Our target is the small ribosomal subunit protein bS6 from Rickettsia peacockii: MSFYESVFIIRQDVSLNDIDKIVDDFAKIIKDNNGTIIKKEYWGLRTLAYKIGNNKKGHYYFLGLDITGNVKEELERKMKLNENIIRFLTIQADSISSEPSPILKNQSTENAPVIDVTINN

We start from this antibody Fv: VH: EVQLVQSGAEVKKPGASVKVSCKASGYDITDHIMHWVRQAPGQGLEWIGYIFPALLLKTYRRKFQGRVTMTADTSTSTVYMELSSLRSEDTAVYYCARSEILFFFFDYWGQGTLVTVSS VL: DVQVTQSPSSLSASVGDRVTITCRSSQSLLLSNDYNFVSWYLHKPGKAPQLLIYEASNRLSGVPDRFSGSGSGTDFTLTISSLQPEDFATYYCQQLGNNPLTFGQGTKVEIK

Modelled complex:
């Protein structure tokens, strides 16, 4: 078991409900393999550093994980196959804080979605 | 526009410490990764480490572990790198450089800070 | 640690020449997300480095068309199709797929 930080970008035209389904599928992979999601954060629809396909923006999502390397590899394989995920990266970390990430404190009024659904874990 | 402005040149004696600042403007430093890179006279570029304020995460190259400390002050939009126990081989130009989350290339660089270590 | 090695270490060329610089990585830089985490920089003394090419082959906006990047996995190439006076500089490749991030030793391009 090691700590991992995973950030991925979802196509801008994917609905919030469908984003939740994608994340729930990843959570199931983690849970089924005795992993733990320490932090789960939607970082909003953000402008990409450059256009990827037809996307000028993308939905940024963060997972802080306590998983095995094998689970990390399976998760990345699923992300690679998912047509709605346009970029991802998972890196090993020494620890993961359960406190909200500082990037959420600076989330501006620039079209941040109104989220009525609490993301719990 | 995005701009990284570093503190001025420093002259230090061996065993001292130096703290170089990198003031960012035109973006929010919590949204990006800040790297430090140095170049000794006649040498290539050497990566020192980074600070990722969004996750309160710091990573240092092993040779600098124990001598380098990176910090960020979001209220002043400034990132700092402190290098202690200075040696003559630490004489170099020190750069801060920005990267995007998930877009790994250094798109903006500070102008560089010359640190000279001499007895 | 992943090492990247440039070839040549230096070269002399004339304005108008085609220049090719290679970068070889000790490990594949084509990661599980199918991107090559390689960048190319131009560096002149007294100035900050300038990004030219990201992700092996993508030219940064504003970089002249004479600069191109290619390669995948372990072998990468920067090509300057027709060298201009402002292109005399030192060029660095960088891998960004593994910590510690590492630069090549540099390739100094000098006027003949």
């Amino acid at each position: 078991m090691s700590f991992y930080e995973s950030v991925f970008i979802i196509r801008q035209d994917v609905s919030l409900n469908d984003i939740d389904k994608i994340v729930d599928d990843f959570a199931k992979i983690i849970k089924d393999n005795n992993g733990t999601i320490i932090k789960k954060e939607y970082w909003g629809l953000r402008t990409l550093a450059y256009k990827i396909g037809n996307n000028k923006k993308g939905h940024y999502y963060f997972l802080g994980l306590d998983i095995t390397g094998n689970v990390k590899e399976e998760l990345e394989r699923k992300m690679k196959l998912n047509e709605n995920i346009i970029r991802f990266l998972t890196i090993q970390a020494d620890s993961i804080s359960s406190e909200p990430s500082p990037i959420l404190k600076n989330q501006s009024t620039e079209n941040a979605p109104v989220i009525d659904v609490t993301i719990n874990n | 526009e995005v701009q990284l402005v570093q503190s001025g040149a420093e002259v230090k004696k061996p065993g001292a410490s130096v703290k170089v600042s990198c003031k960012a403007s035109g973006y929010d430093i919590t949204d990006h990764i800040m790297h430090w890179v140095r170049q000794a006279p006649g040498q290539g570029l050497e990566w020192i480490g980074y600070i990722f304020p969004a996750l309160l995460l710091k990573t240092y190259r092993r040779k600098f572990q124990g001598r380098v400390t990176m910090t960020a002050d979001t209220s002043t939009s400034t990132v700092y790198m402190e290098l202690s126990s200075l040696r003559s081989e630490d004489t170099a130009v020190y750069y801060c450089a920005r990267s995007e989350i998930l877009f790994f290339f250094f798109d903006y660089w500070g102008q560089g800070t010359l640190v000279t270590v001499s007895s | 640690d992943v090492q990247v090695t440039q070839s040549p270490s230096s070269l002399s060329a004339s304005v108008g020449d085609r220049v090719t610089i290679t970068c070889r990585s000790s490990q594949s830089l084509l990661l599980s997300n199918d991107y090559n985490f390689v960048s190319w920089y131009l560096h002149k003394p007294g100035k900050a480095p300038q990004l030219l090419i990201y992700e092996a082959s993508n030219r940064l906006s504003g970089v002249p068309d004479r600069f191109s990047g290619s390669g995948s996995g372990t072998d990468f190439t920067l090509t300057i199709s027709s060298l201009q006076p402002e292109d005399f500089a030192t060029y660095y490749c960088q891998q960004l797929g593994n910590n510690p991030l590492t630069f090549g030793q540099g390739t100094k391009v000098e006027i003949k």

The site spans a largely hydrophobic sheet (V7, I9, W43, F62, L89), a loop around Y50 and a helical stretch from P102 to N106, with charges at E5, R46 and R87. Antibody residues carry HC or LC, for heavy or light chain, and are numbered sequentially along each chain. Every structure and change in binding you will meet here is computed, and none is confirmed by measurement.

## Candidate 1

We begin with HC L57R, in CDR-H2, where the leucine only grazes target E5. Swapping in arginine is predicted to make a stronger binder, so this becomes the current lead. The pose shifts, and the arginine forms a salt bridge with target E5 and a hydrogen bond to the S95 backbone. A positive charge probably suits this acidic neighbor better than a hydrocarbon does.

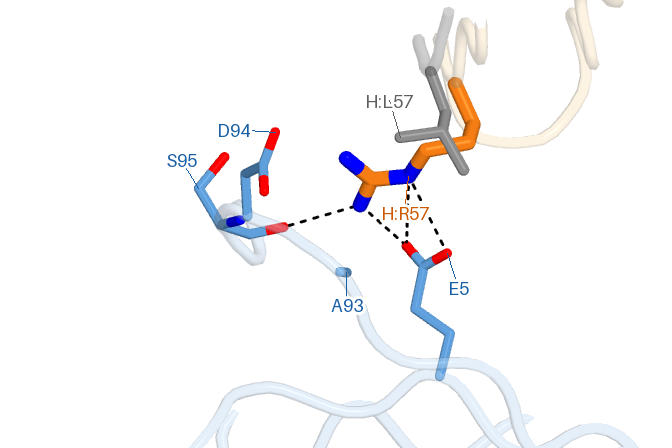
HC L57R, with the old side chain gray, the new one orange, and target E5, A93, D94 and S95 blue. These views use one predicted model apiece and draw its polar contacts as dashes; the text counts only contacts that most of the models share.

## Candidate 2

Next is HC L102W. This CDR-H3 leucine nestles among target V7, I9, Y60 and R87 through L89. Modeling suggests that the antibody loses affinity, so the leucine stays. Tryptophan adds a hydrogen bond to the target V7 backbone, but the pose moves and HC F103 loses target I9, A49 and R87. The larger ring seems to displace its neighbor.

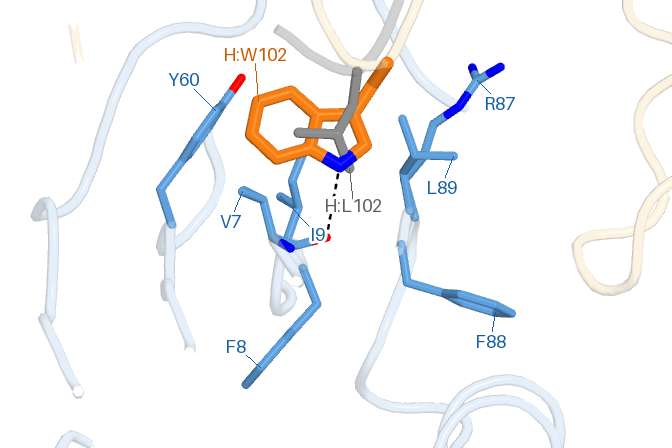
HC L102W among target V7, I9, Y60, R87 and L89.

## Candidate 3

Now take HC P53V + L55I + E105's precursor change, F105E. The proline brushes target P102, the leucine rests against W43 and F62, and the phenylalanine against Y50. The prediction is a large improvement over the current lead, and we keep all three.

In a shifted pose, HC I55 also reaches target E5, HC E105 hydrogen-bonds to Y50, and HC F52 settles against V7 and W43, although LC D34 loses its salt bridge to K80. A snugger fit of CDR-H2 on the sheet may explain the gain, but we cannot credit any one mutation.

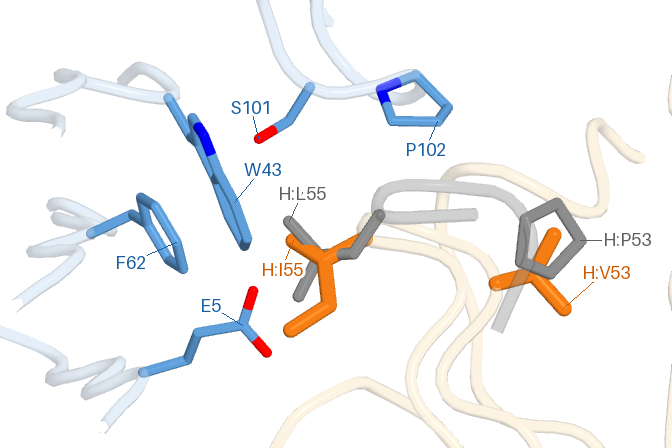
HC L55I + P53V beside target E5, W43, F62 and P102.

## Candidate 4

Consider HC H32G + LC D34G + LC L96F, where none of the old residues has a steady hold on the target. Predicted affinity is lowered, and we set the trio aside. The replacements make no lasting contact either, while HC F103 loses target I9 and LC F37 loses R87. Glycine may loosen a loop, but the contacts do not identify a cause.

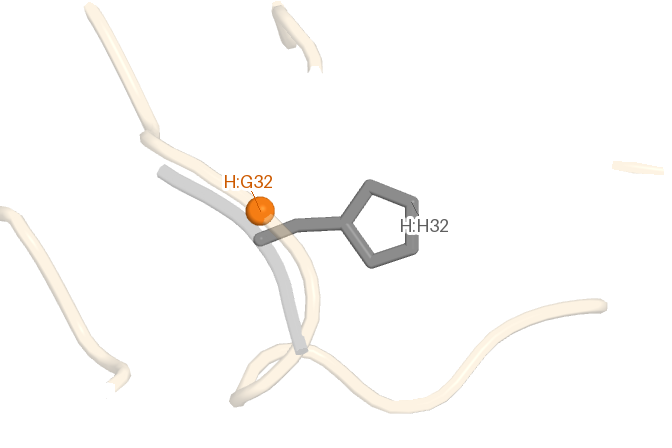
HC H32G, with no target residue near enough to draw.

## Candidate 5

In HC D28T + LC L60E + LC L96F, the aspartate skims target N106, and neither leucine engages the target. This variant is computed to enhance affinity slightly and becomes the current lead. The new residues make no closer contact, but LC E55 regains the hydrogen bond to target Y50 and the salt bridge to R87 that it has in the starting design. The small benefit is probably indirect.

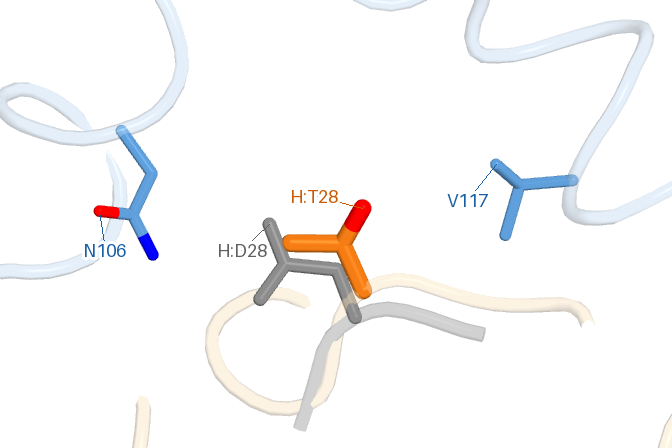
HC D28T with target N106 and V117.

## Candidate 6

LC D34G + P100L changes two residues with no stable target contact. The pair is predicted to favor binding, and both carry forward. The glycine only grazes target K80 and the leucine stays out of contact, while neighboring LC N33 now leans on target F88. The loops may be settling differently, though the contacts explain little.

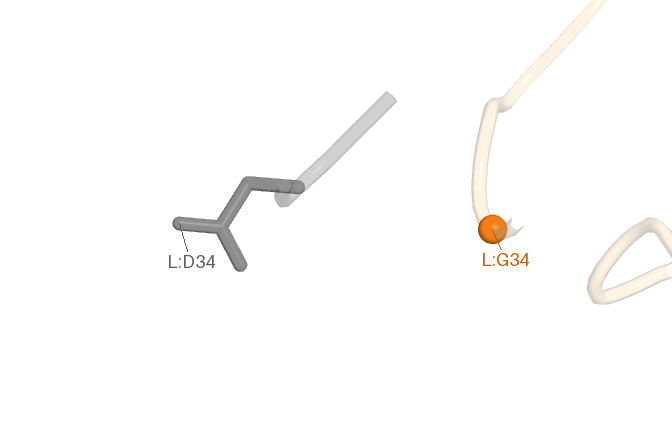
LC D34G, with the old binder laid onto the new pose and no target residue near enough to draw.

## Candidate 7

LC V38L alters a CDR-L1 valine that does not engage the target. Swapping in leucine is expected to leave an equally good binder, so the current lead stands. The leucine does not engage it either. HC T28 and T30 pick up target E110, but that acid also lies near HC D31, and LC N33 loosens against target F88. These changes may cancel.

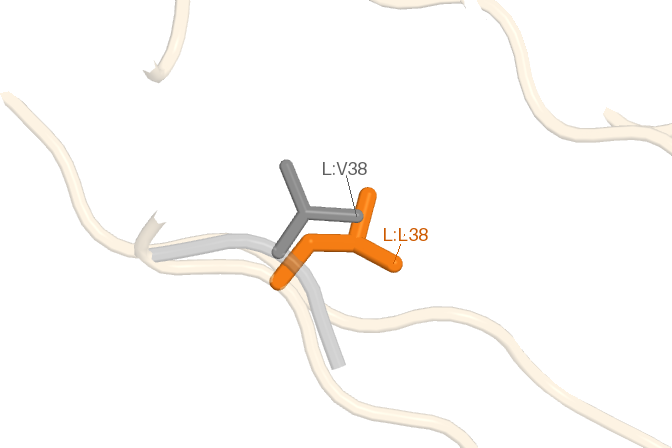
LC V38L, with no target residue within drawing range.

## Candidate 8

Now for HC A54M + LC E55R. The alanine sits against target W43 and I103, with a backbone hydrogen bond to I103. The glutamate hydrogen-bonds to target Y50 and pairs with R87. Modeling suggests a large loss of affinity, and we keep neither.

The pose shifts, the methionine lacks that backbone bond, and HC F52 leaves target V7 and W43. The new arginine still bonds to target Y50, but puts a positive charge beside R87. Crowding and repulsion could both contribute.

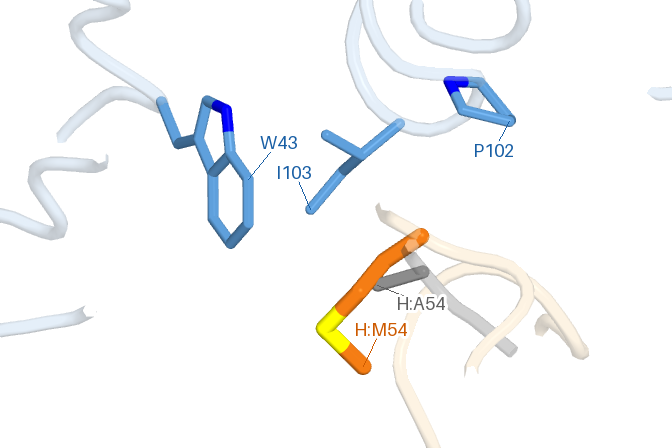
HC A54M beside target W43, P102 and I103.

## Candidate 9

With LC L29I + L31D + G97L, we again change residues lacking steady target contacts. The prediction is a slight improvement, and this becomes the current lead. None of the new side chains holds the target, though LC N33 gains contact with target R87. Subtle reshaping of the light-chain loops is plausible, but we cannot say which mutation matters.

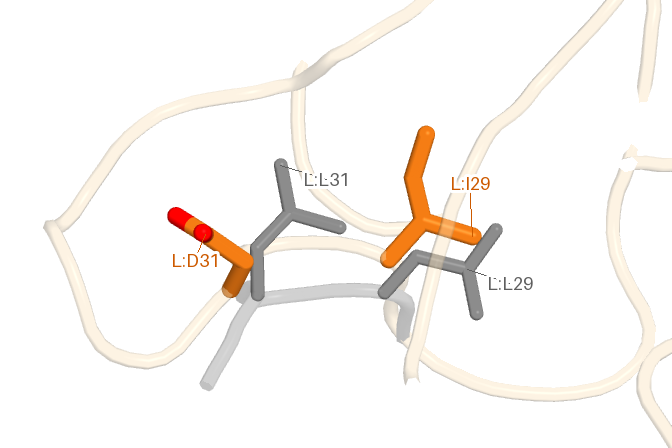
LC L31D + L29I, with no target residue close enough to show.

## Candidate 10

Consider HC I101Y + LC Y35K + LC F37D. The isoleucine touches target Y60, both light-chain rings lie against R87, and LC Y35 hydrogen-bonds to the target I86 backbone. Predicted affinity is sharply lowered, so the current lead stays.

The new tyrosine reaches target W43 and I103 as well as Y60, but both light-chain replacements lose hold of the target. Removing the rings around target R87 is a likely cost, since aromatic faces pair well with arginine, and the aspartate supplies no salt bridge in return.

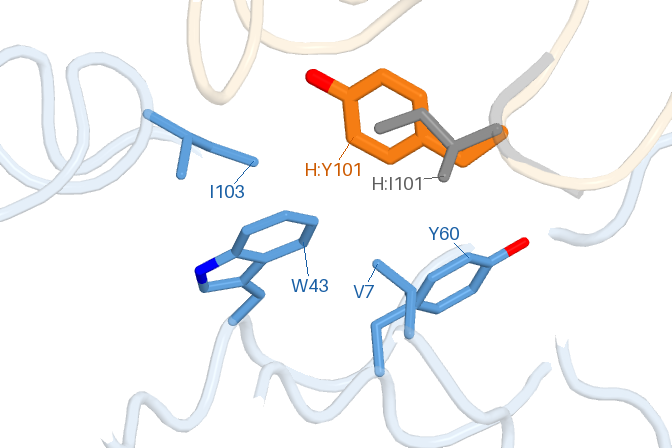
HC I101Y with target V7, W43, Y60 and I103.

## Candidate 11

In HC F52L + S99D + E105P, the phenylalanine covers target V7 and W43, the serine has no steady partner, and the glutamate lies against Y50. This variant is computed to reduce affinity and is dropped. Proline still touches target Y50 and aspartate finds no partner, while leucine loses the ring's contacts. That lost packing may be the cost, though the CDR-H3 mutations could share the blame.

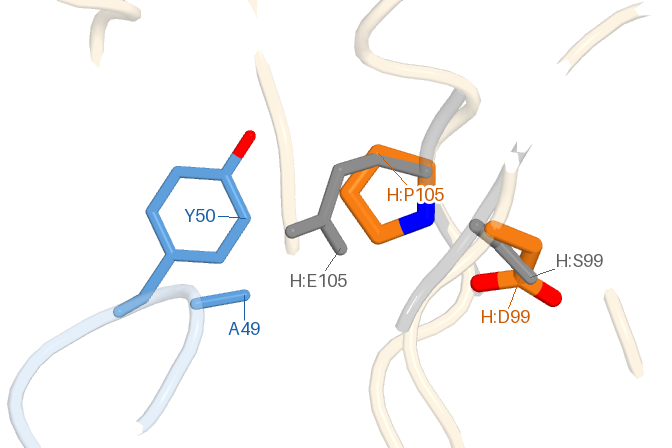
HC E105P + S99D with target A49 and Y50.

## Candidate 12

Next comes HC T30S + R57W + F103L. The threonine hydrogen-bonds to target N106, the arginine pairs with E5, and the phenylalanine sits among I9, L48, A49, Y50, I52 and R87. The combination is predicted to disfavor binding strongly, and we discard it.

Serine loses the hydrogen bond, tryptophan trades the salt bridge for contact with target I91 through A93, and leucine keeps only A49 and Y50. Each loss plausibly contributes.

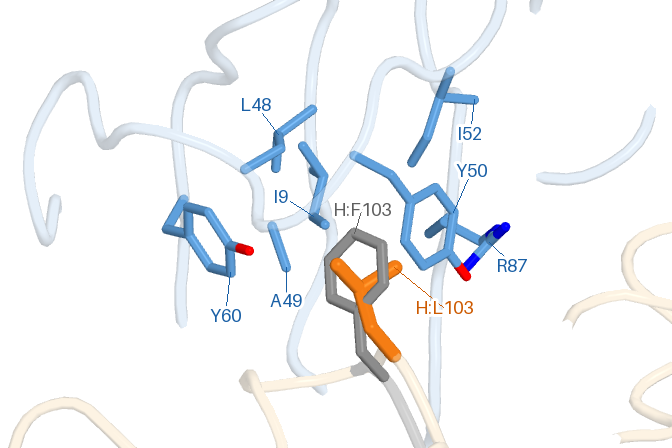
HC F103L amid target I9, L48, A49, Y50, I52 and R87.

## Candidate 13

HC V53P + S99E + E105F restores two starting residues and adds a glutamate. The outgoing valine skims target P102, the serine is unengaged, and HC E105 touches target Y50. Swapping these in is expected to leave about as good a binder, so the current lead stands.

Proline and phenylalanine keep the same partners, and HC E99 finds none. This hints that HC L55I matters most in candidate 3, although the extra mutation and changed background prevent a clean test.

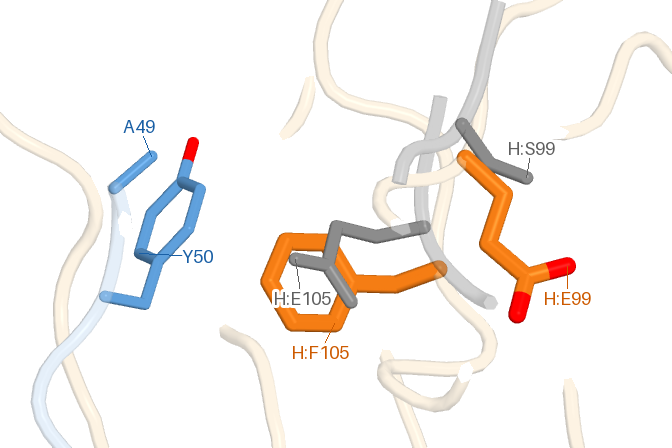
HC E105F + S99E with target A49 and Y50.

## Candidate 14

Now take HC V53P + HC F103M + LC N33K. The valine brushes target P102, the phenylalanine fills the pocket between I9, Y50 and R87, and the asparagine bonds to the F88 backbone. Modeling suggests that affinity is roughly retained, and the current lead is unchanged.

Methionine loses target I9 and R87, while lysine hydrogen-bonds to the target backbone at M79, K80, N82 and I85. Those bonds may offset a less completely filled pocket.

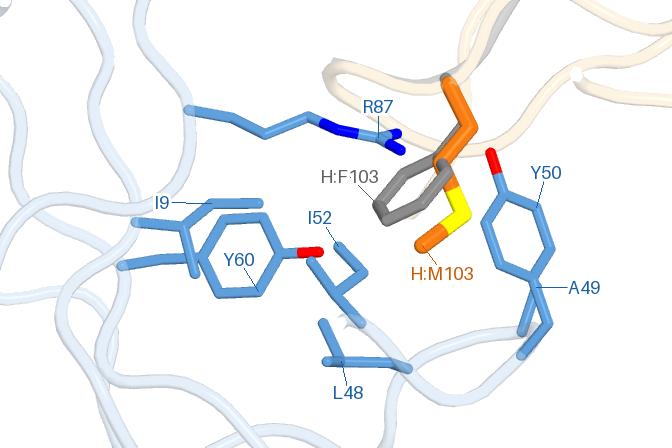
HC F103M with target I9, L48, Y50, I52 and R87.

## Candidate 15

In HC V53P + F103M + E105F, the valine again grazes target P102, the phenylalanine occupies its pocket, and the glutamate meets Y50. The prediction is a decline from the current lead, so none is kept.

Methionine now touches only target Y50 and R87, and the other replacements keep their predecessors' partners. HC F52 also loses target V7, and HC I55 loses E5. Thinner packing, without the lysine of candidate 14 to compensate, is a reasonable explanation.

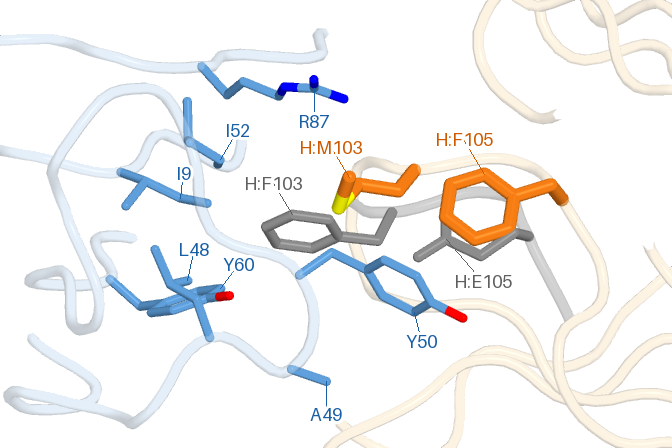
HC F103M + E105F with target I9, A49, Y50, I52 and R87.

## The resulting design

The best design overall is candidate 9, predicted to bind far better than the start. It carries HC D28T + P53V + L55I + L57R + F105E and LC L29I + L31D + D34G + L60E + L96F + G97L + P100L.

Here is its sequence: VH: EVQLVQSGAEVKKPGASVKVSCKASGYTITDHIMHWVRQAPGQGLEWIGYIFVAILRKTYRRKFQGRVTMTADTSTSTVYMELSSLRSEDTAVYYCARSEILFFEFDYWGQGTLVTVSS VL: DVQVTQSPSSLSASVGDRVTITCRSSQSILDSNGYNFVSWYLHKPGKAPQLLIYEASNRESGVPDRFSGSGSGTDFTLTISSLQPEDFATYYCQQFLNNLLTFGQGTKVEIK

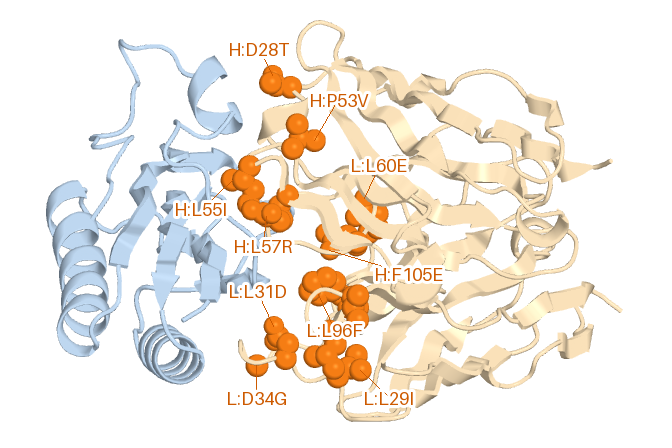
The whole final complex, with the target pale blue, the binder pale orange and side chains that differ from the start as orange spheres.

So what does this target want? At the center, the predictions favor hydrophobic side chains of fitting size: leucine at HC 102 on the sheet, and phenylalanine at HC 103 beside target Y50. In CDR-H2 they favor an aromatic HC 52, a small HC 54 and isoleucine at HC 55 around target W43, plus arginine at HC 57 opposite target E5, the one gain traced to a single mutation.

Around target R87, they favor aromatic rings at LC 35 and 37 and an acid at LC 55, with a hydrogen-bonding side chain at LC 33 for the nearby target backbone. HC 53 and 105 appear more tolerant. The predictions argue against tryptophan at HC 102 and, with the caution owed to combined mutations, against a bulky HC 54, a positive charge facing target R87, and removing the aromatic rings that line this interface.